An antibody Fv against a LuxR-related regulator

The target, a LuxR C-terminal-related transcriptional regulator from Nannocystis pusilla, or possibly one domain of it: MLTTRQREILVRVASGMAGKEIAGDLGIALKTVEFHKARISQQLGLRSRAAMTRYALEHGLAPLRKRD

The starting Fv: VH: EVKLVESGGGLVKPGGSLKLSCAASGFTISDYRMSWVRQSPEKRLEWVAEVLPFGSGTYYPDTVTGRFTISRDNAKNILYLEMSSLRSEDTAMYYCTRQPIVLLPGSNSEYWGQGTLVTVSA VL: DILLTQSPASLSASVGETVTITCRASENVSKFLAWYQQKQGKSPQLLVYNANKLAEGVPSRFSGSGSDTQFSLKINTLQPEDFGTYYCQHKLFYPLTFGGGTKLEIK

Predicted starting complex, target first:
Amino acid sequence: MLTTRQREILVRVASGMAGKEIAGDLGIALKTVEFHKARISQQLGLRSRAAMTRYALEHGLAPLRKRD
Amino acid sequence: EVKLVESGGGLVKPGGSLKLSCAASGFTISDYRMSWVRQSPEKRLEWVAEVLPFGSGTYYPDTVTGRFTISRDNAKNILYLEMSSLRSEDTAMYYCTRQPIVLLPGSNSEYWGQGTLVTVSA
Amino acid sequence: DILLTQSPASLSASVGETVTITCRASENVSKFLAWYQQKQGKSPQLLVYNANKLAEGVPSRFSGSGSDTQFSLKINTLQPEDFGTYYCQHKLFYPLTFGGGTKLEIK
Repeated sequence: MLTTRQREILVRVASGMAGKEIAGDLGIALKTVEFHKARISQQLGLRSRAAMTRYALEHGLAPLRKRD
Repeated sequence: EVKLVESGGGLVKPGGSLKLSCAASGFTISDYRMSWVRQSPEKRLEWVAEVLPFGSGTYYPDTVTGRFTISRDNAKNILYLEMSSLRSEDTAMYYCTRQPIVLLPGSNSEYWGQGTLVTVSA
Repeated sequence: DILLTQSPASLSASVGETVTITCRASENVSKFLAWYQQKQGKSPQLLVYNANKLAEGVPSRFSGSGSDTQFSLKINTLQPEDFGTYYCQHKLFYPLTFGGGTKLEIK
């Protein structure tokens, strides 16, 4: 089960935010964001942004964004 | 018990503004995708706004973009819909919804309030 | 925007009958389709999510099926409380559009 911090980061990854944007939005260091992303990746077997985005979609965290 | 109660509807003239509230109880509003859905007098349903968990994004259809703003007050556990430049076609029952999240225990249910009526008429 | 076309628009049936309602999507929505029931004077209520999963508390006489562009809601052995209007909604891409509804009336 993902922690609250992990869900906060995953939702933002699925929304298309870069690590620096996530760090600024959450008020934490970029290194901390990258640590949590790596833990999510390892724990869930998600090897890409696309995989994390699909996971978020399938579990009700975020629909896909409208394409630019 | 999960409960959603909408308020703030009423009669308004075209070009006017209105702010709807949705008081939530039985859960923490920031953990969920929260949406507004409206139902026209012709019974057509239209999703009109959504805010993602943890304040991570807001989204709208083209029919209301630039005129409607979804927001929430996490301390009060209230979801808002600010509406401006209202038109007759915005006349509808406005529902607040909590979207399901499979990851959270007891969160696979979707909840709807009873709605608040907005009438836009000259 | 993804258009959802429901058929039929209305349907008359007797208690005890089995009915099927369909929803066709203009684009592939994978499994991300929901069904709602709305009784007169009430707000919509979720019946099915992710095409075939029953929401909590929904009787097993309801079932959803389909994927991609073709979806169905089946109601076995209609009960008096099942009459009302049914809507599909996709949840894949914003905007999260609804179908036009299917009104189920007592014969």

Binder residues carry the prefix H: for the heavy chain or L: for the light chain, and are numbered sequentially along each. Residues without a prefix belong to the target. Every structure and outcome here is a computed prediction, and none comes from an experiment.

The site combines a helix bearing Arg7, Glu8, Val11, Arg12 and Ser15, a helical stretch from Tyr55 to His59, and the loop from Gly60 to Arg67. In the starting model, CDR-H2 lies against the first helix, CDR-H3 gathers around His59 and Leu61, and CDR-L3 follows Pro63, Leu64 and Arg65. Each step applies one or more swaps to the best design so far, and only improvements are carried forward.

The first step, H:Leu103→Asn/L:Tyr94→Gly, scores far below the starting design. H:Leu103 ordinarily nestles against Tyr55, His59 and Leu61, while L:Tyr94 rests on Pro63 and shares a main-chain hydrogen bond with Leu64. The variant cannot be placed reliably on the target. A polar amide and a missing ring probably deprive both patches of nonpolar cover, though their separate costs are unknown.

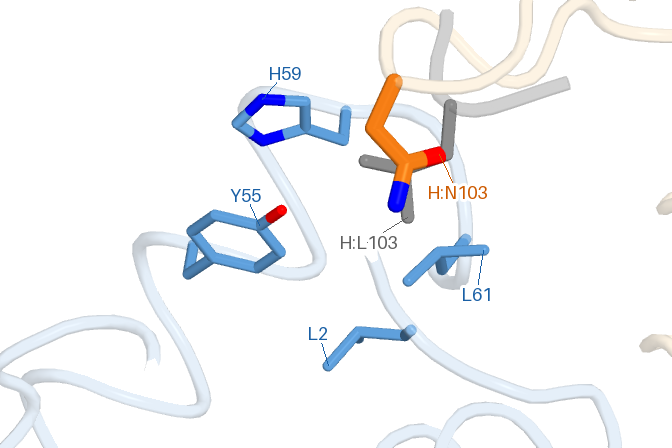
H:Leu103→Asn, with the old side chain in gray, the new one in orange, and target residues Leu2, Tyr55, His59 and Leu61 in blue. Each close-up shows one of several predicted models, with close polar atoms joined by dashes; the text follows the consensus of the predictions, so the two can differ.

With H:Arg33→Trp/H:Gly55→Asn, the design ranks lower than the start. The arginine donates a hydrogen bond to the Gly60 backbone and lies along Leu61 and Pro63, whereas the glycine only grazes Arg12 and Asp25. No dependable pose emerges afterward. A rigid indole may be unable to reproduce the arginine's reach, but the asparagine could also contribute.

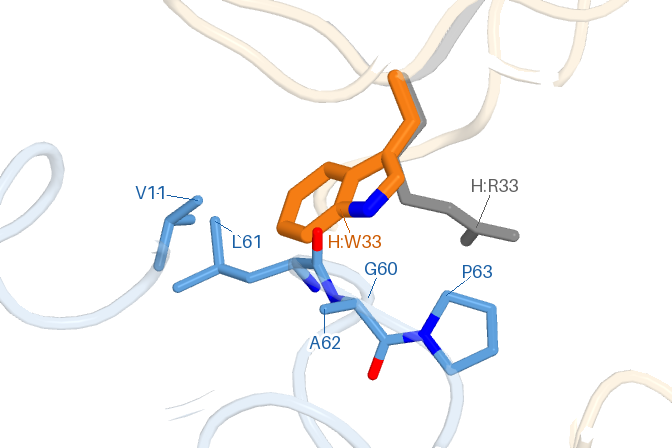
H:Arg33→Trp, overlaid on the earlier pose, beside Gly60, Leu61 and Pro63.

H:Val102→Lys/L:Phe32→Glu leaves the ranking about where it was. Lysine keeps the valine's packing and backbone hydrogen bond with His59, a bond that needs no particular side chain. Glutamate retains the ring's contact with Leu57 but not with the like-charged Glu58, and L:Tyr94 loses its bond to Leu64. The two charges appear tolerated together, but they are not kept.

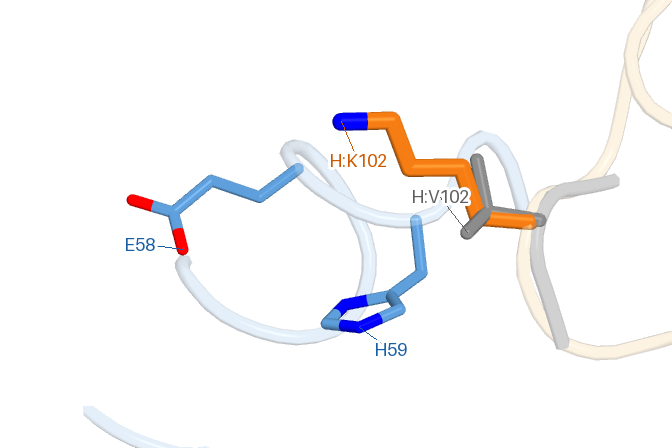
H:Val102→Lys beside Glu58 and His59.

The single swap H:Ser107→Gly scores above the start and becomes the best design so far. Neither residue at this CDR-H3 position makes steady contact with the target, but elsewhere H:Asp31 gains a salt bridge to Arg7. Glycine may let the loop adopt a more suitable backbone shape, although the contacts do not establish this.

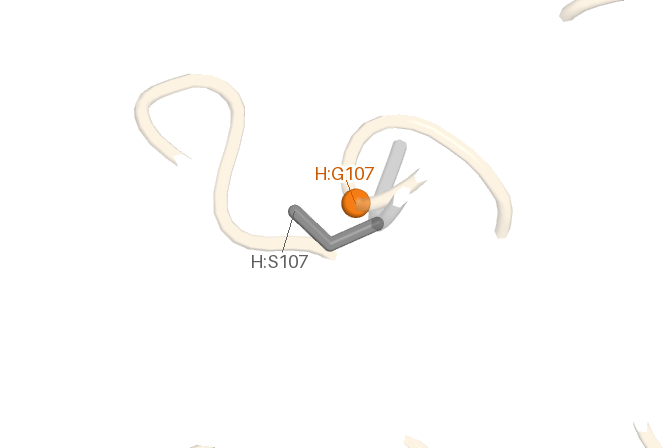
H:Ser107→Gly, with no target residue near enough to draw.

After H:Pro100→Met/H:Leu103→Glu, the modelled interaction gets much weaker. The proline only brushes His59 and Gly60, while the leucine occupies the patch formed by Tyr55, His59 and Leu61. The variant's placement is uncertain. Burying a carboxylate there would probably be costly, and removing the proline may loosen CDR-H3 as well.

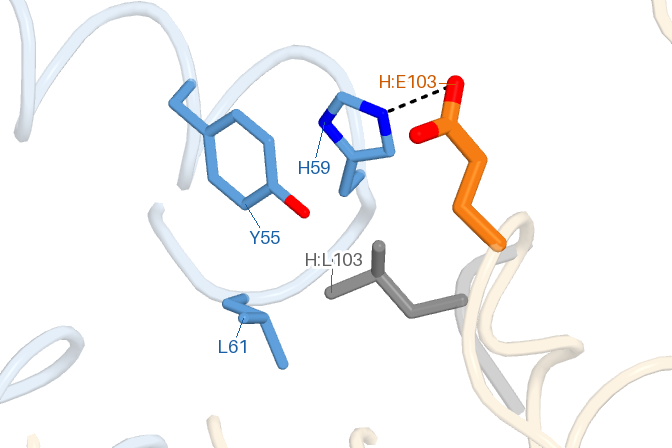
H:Leu103→Glu with Tyr55, His59 and Leu61.

L:Lys31→Tyr/L:Tyr94→Ile ranks far lower than the best design so far. The lysine has no regular partner on the target, whereas L:Tyr94 engages Pro63 and Leu64. Aromatic rings stack well against proline, and a branched isoleucine offers no such flat face. That is a plausible cause, but there is no trustworthy pose to check it against, and the new tyrosine may also interfere.

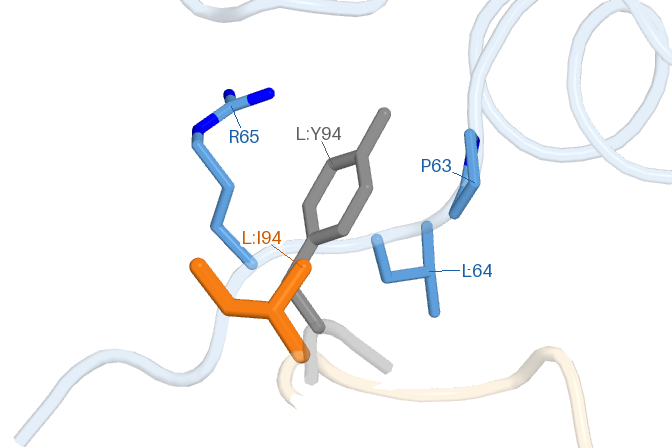
L:Tyr94→Ile, superimposed on the earlier pose, near Pro63, Leu64 and Arg65.

The pair H:Phe54→Ser/H:Leu103→Thr scores far below the best design so far. The phenyl ring spreads over Thr4, Arg7 and Glu8, and its backbone forms a hydrogen bond with Arg12. Both swaps put small polar groups in place of large hydrophobic ones, and the model finds no convincing arrangement. Packing is likely lost on the first helix and around Leu61 at once.

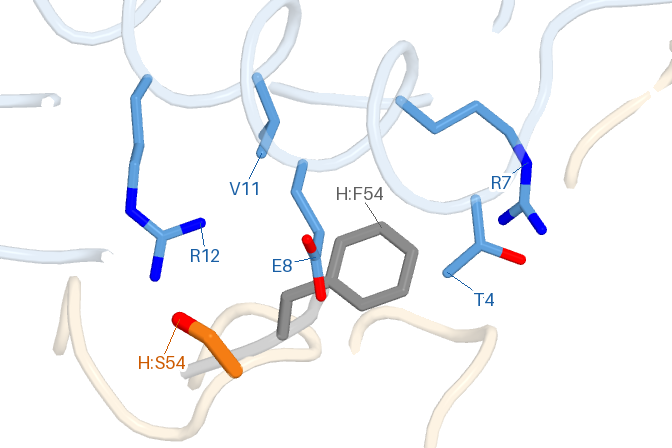
H:Phe54→Ser, laid onto the earlier pose, with Thr4, Arg7, Glu8, Val11 and Arg12.

For H:Pro53→Tyr/H:Phe54→Leu, the result is a far lower rank. H:Pro53 makes only glancing contact with Val11 and Leu61, right beside the ring that covers the first helix. The new contacts cannot be assigned with confidence. A bulky tyrosine could crowd or reshape this CDR-H2 turn, while leucine lacks the breadth of phenylalanine.

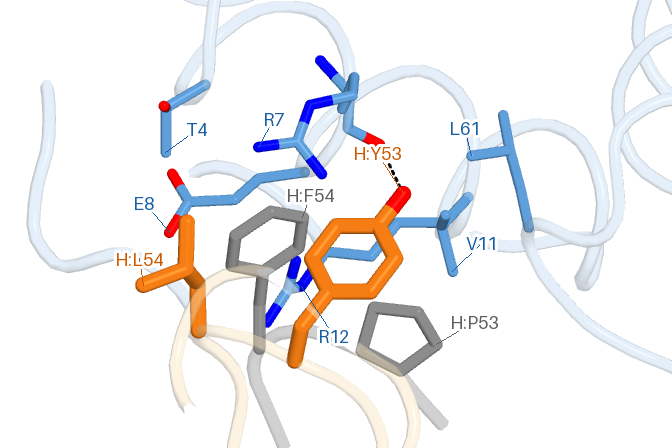
H:Pro53→Tyr/H:Phe54→Leu near Arg7, Glu8, Val11, Arg12 and Leu61.

H:Glu50→Ile/H:Ile101→Gln makes the modelled interaction much weaker. Beforehand, the glutamate scarcely reaches Pro63 and H:Ile101 leans on Leu61. Afterward, the Fv has no well-defined position. Glutamine is presumably a poorer partner for the target's leucine, though losing the glutamate might also disturb the binder's own structure.

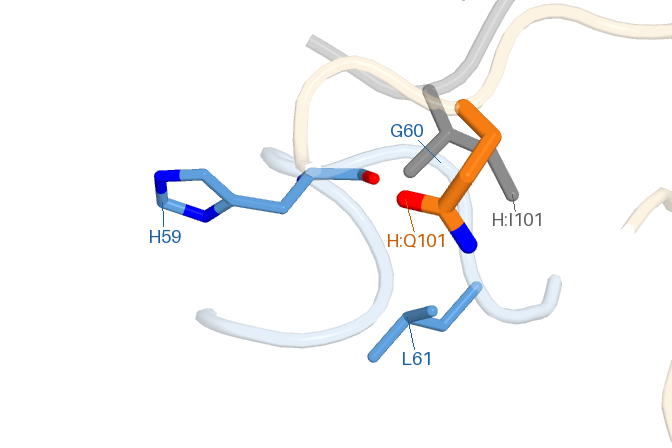
H:Ile101→Gln beside His59, Gly60 and Leu61.

H:Glu50→Asp/L:Phe32→Arg scores below the best design so far. Aspartate keeps the marginal contact with Pro63. Arginine touches Leu57 but loses Glu58, forming no salt bridge despite the opposite charge. Since glutamate here also lost Glu58 without a net penalty, the cause may lie in wider shifts: H:Arg33 leaves Leu61 and L:Leu92 leaves Leu57, although H:Pro53 gains packing against Leu61.

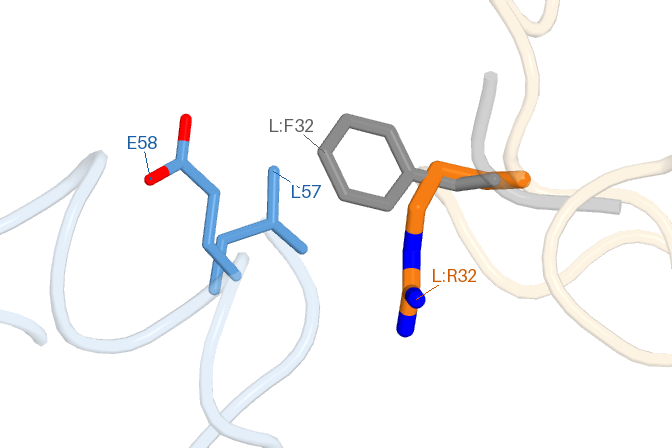
L:Phe32→Arg next to Leu57 and Glu58.

With H:Phe54→Tyr, the design ranks about level with the best so far. The ring still lies on Arg7 and Glu8, and the backbone bond to Arg12 survives. Tyrosine adds a hydrogen bond to Arg7, while the Thr4 contact and the salt bridge from H:Asp31 to Arg7 disappear. Gains and losses seem to cancel, and phenylalanine stays.

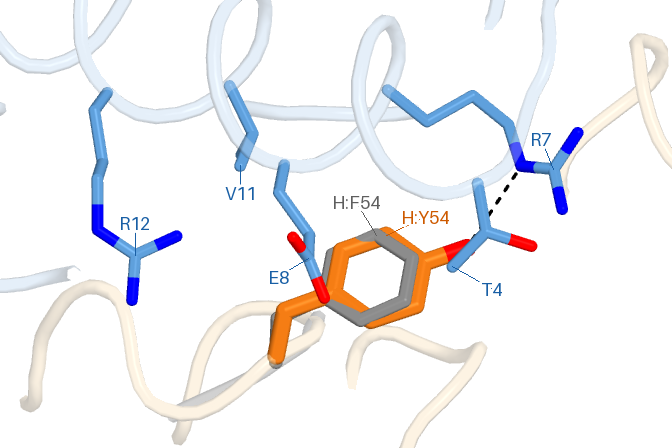
H:Phe54→Tyr among Thr4, Arg7, Glu8, Val11 and Arg12.

L:Leu92→Glu weakens the modelled interaction. The leucine sits against Leu57 and Leu64 and pairs its backbone with that of Leu64, whereas the glutamate variant yields no reliable pose. Because this swap stands alone, the loss belongs to it. The likely reason is that a charged group must shed water to lie between leucines that offer nothing in return.

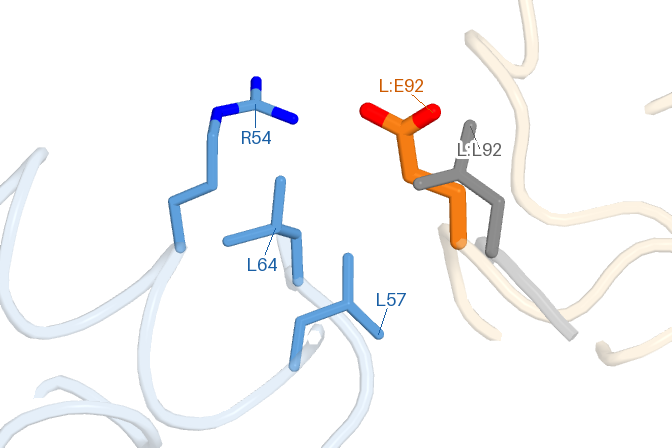
L:Leu92→Glu with Arg54, Leu57 and Leu64.

H:Gly55→Ser/L:Phe93→Met ranks higher, and both swaps are carried forward. Serine, like glycine, only skims Arg12. Methionine holds on to Leu64 but gives up the ring's contacts with Arg65 and Lys66. Salt bridges from H:Asp31 to Arg7 and from L:Glu27 to Lys66 also go, as does the packing of L:Leu92 on Leu57. These contacts do not explain the gain, and neither swap can be credited alone.

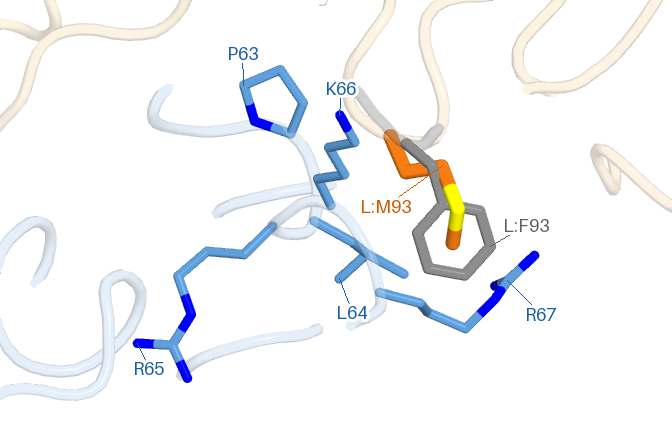
L:Phe93→Met along the target loop from Pro63 to Arg67.

On H:Gly57→Ile/H:Val102→Leu, the modelled interaction gets much stronger, giving a new best design so far. Where glycine made no steady contact, isoleucine reaches Arg12 and Ser15. Leucine preserves the valine's packing and backbone bond with His59. Nearby, H:Phe54 trades Thr4 for Leu61, H:Arg33 releases Leu61, and H:Ser56 releases Arg12. Added cover on the first helix is an attractive explanation, but the longer side chain at H:102 may share in the effect.

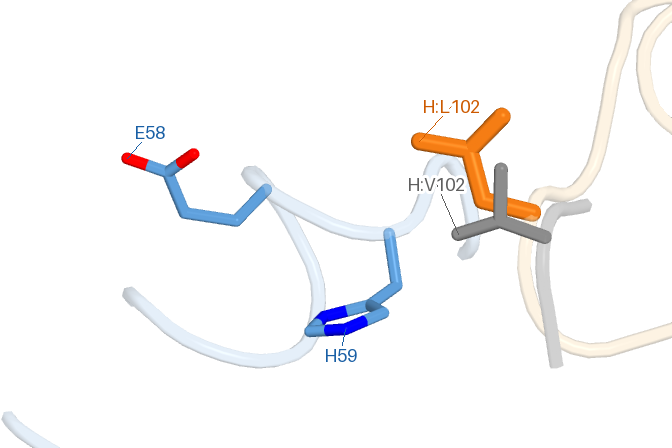
H:Val102→Leu beside Glu58 and His59.

H:Ile57→Tyr/H:Pro100→Asn scores far below that design. It replaces the isoleucine lying on Arg12 and Ser15 and a proline that hardly meets Gly60, and leaves the docking uncertain. Tyrosine may be too large for the isoleucine's place, or CDR-H3 may need the proline's restraint.

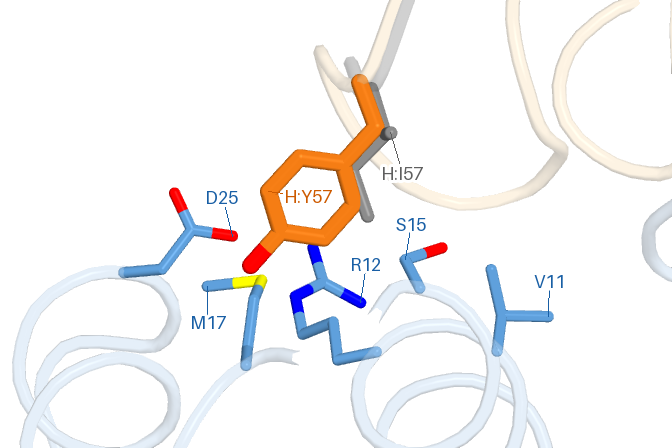
H:Ile57→Tyr, overlaid on the earlier pose, near Val11, Arg12, Ser15, Met17 and Asp25.

A far lower rank follows from H:Pro100→Met/L:Val29→Ile.

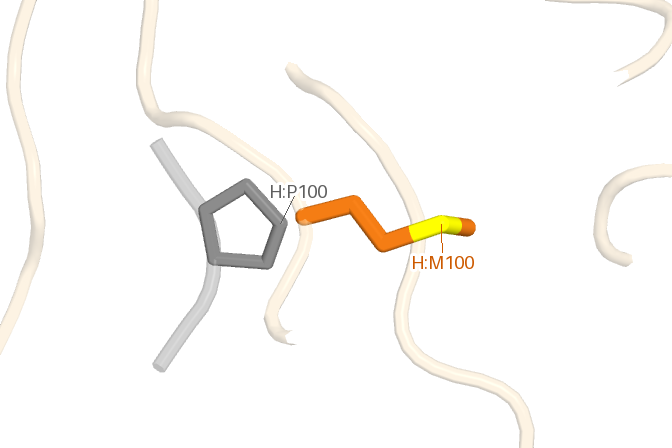
H:Pro100→Met, with no target residue within drawing range.

H:Phe54→Ile/H:Pro100→Thr leaves the modelled interaction much weaker. Isoleucine touches Thr4, Arg7 and Glu8, but lacks the phenylalanine's Leu61 contact and backbone bond to Arg12. Threonine, like proline, only grazes Gly60. The preceding step suggests how replacing this proline might act from a distance. There, neither new residue contacts the target steadily, yet H:Arg33 moves its hydrogen bond from Gly60 to Ala62 and yields Pro63 to H:Leu52 and H:Tyr59, while H:Ile57 loses Ser15. Here, either the lost aromatic ring or the lost proline could be responsible.

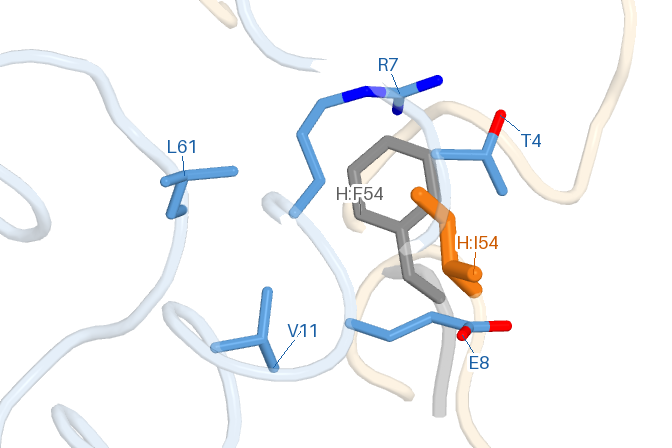
H:Phe54→Ile with Thr4, Arg7, Glu8, Val11 and Leu61.

L:Val29→Ile/L:Leu92→Phe scores about the same as the best design so far and is not kept. L:Ile29 stays clear of the target. Phenylalanine preserves the packing and backbone bond with Leu64 and reaches Leu57, while H:Asp62 loses a salt bridge to Lys66. The site thus seems to accept a larger hydrophobe more readily than an acid. The tolerance of L:Ile29 here also points toward H:Pro100→Met as the cause of the drop when those swaps were paired.

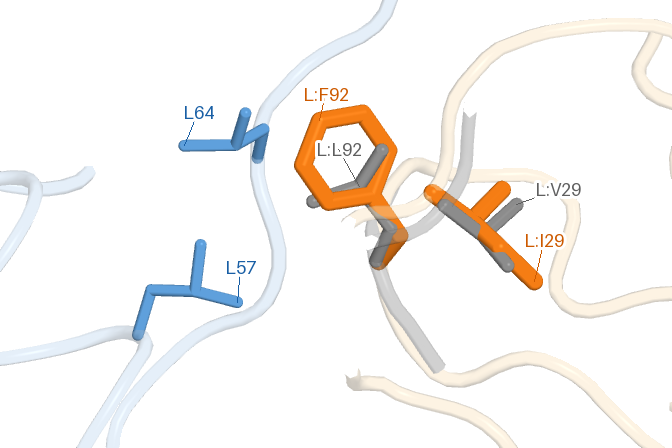
L:Val29→Ile/L:Leu92→Phe, drawn with Leu57 and Leu64.

The overall best design carries H:Gly55→Ser/H:Gly57→Ile/H:Val102→Leu/H:Ser107→Gly/L:Phe93→Met. It ranks far higher than the start, and its interface is predicted with confidence.

Its sequence: VH: EVKLVESGGGLVKPGGSLKLSCAASGFTISDYRMSWVRQSPEKRLEWVAEVLPFSSITYYPDTVTGRFTISRDNAKNILYLEMSSLRSEDTAMYYCTRQPILLLPGGNSEYWGQGTLVTVSA VL: DILLTQSPASLSASVGETVTITCRASENVSKFLAWYQQKQGKSPQLLVYNANKLAEGVPSRFSGSGSDTQFSLKINTLQPEDFGTYYCQHKLMYPLTFGGGTKLEIK

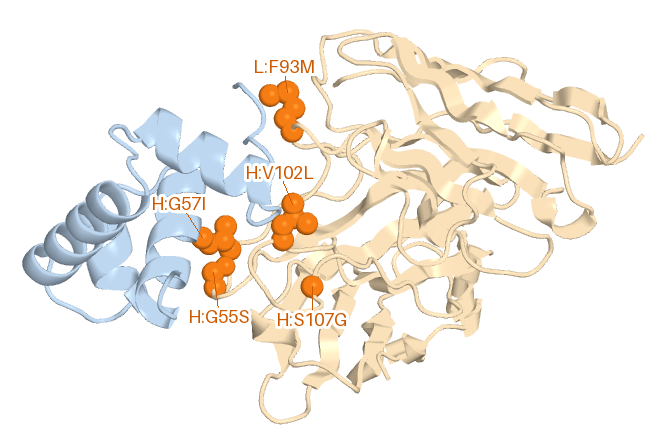
The whole final complex, with the target in pale blue, the binder in pale orange, and side chains that differ from the start as orange spheres.

Against this target, the predictions favor nonpolar packing held in register by backbone hydrogen bonds. H:Ile101 and H:Leu103 cover the patch around Leu61, L:Tyr94 and L:Leu96 meet Pro63, and leucine or phenylalanine at L:92 lies on Leu64. H:Arg33 bonds to the Gly60 backbone, while the main chain of H:102 pairs with His59 and those of L:92 and L:94 with Leu64. On the first helix, the models favor phenylalanine or tyrosine at H:54. The largest predicted gain comes from isoleucine at H:57 together with leucine at H:102, with further gains from glycine at H:107 and from serine at H:55 together with methionine at L:93. Acidic side chains find partners at the end of the loop, where H:Asp62 meets Lys66 and L:Glu27 meets Arg67.

The predictions argue directly against glutamate at L:92. On the less certain evidence of paired swaps, they also disfavor polar residues at H:101 and H:103, removing the aromatic ring at H:54 or L:94, and replacing H:Pro100, which may shape its loop while scarcely touching the target.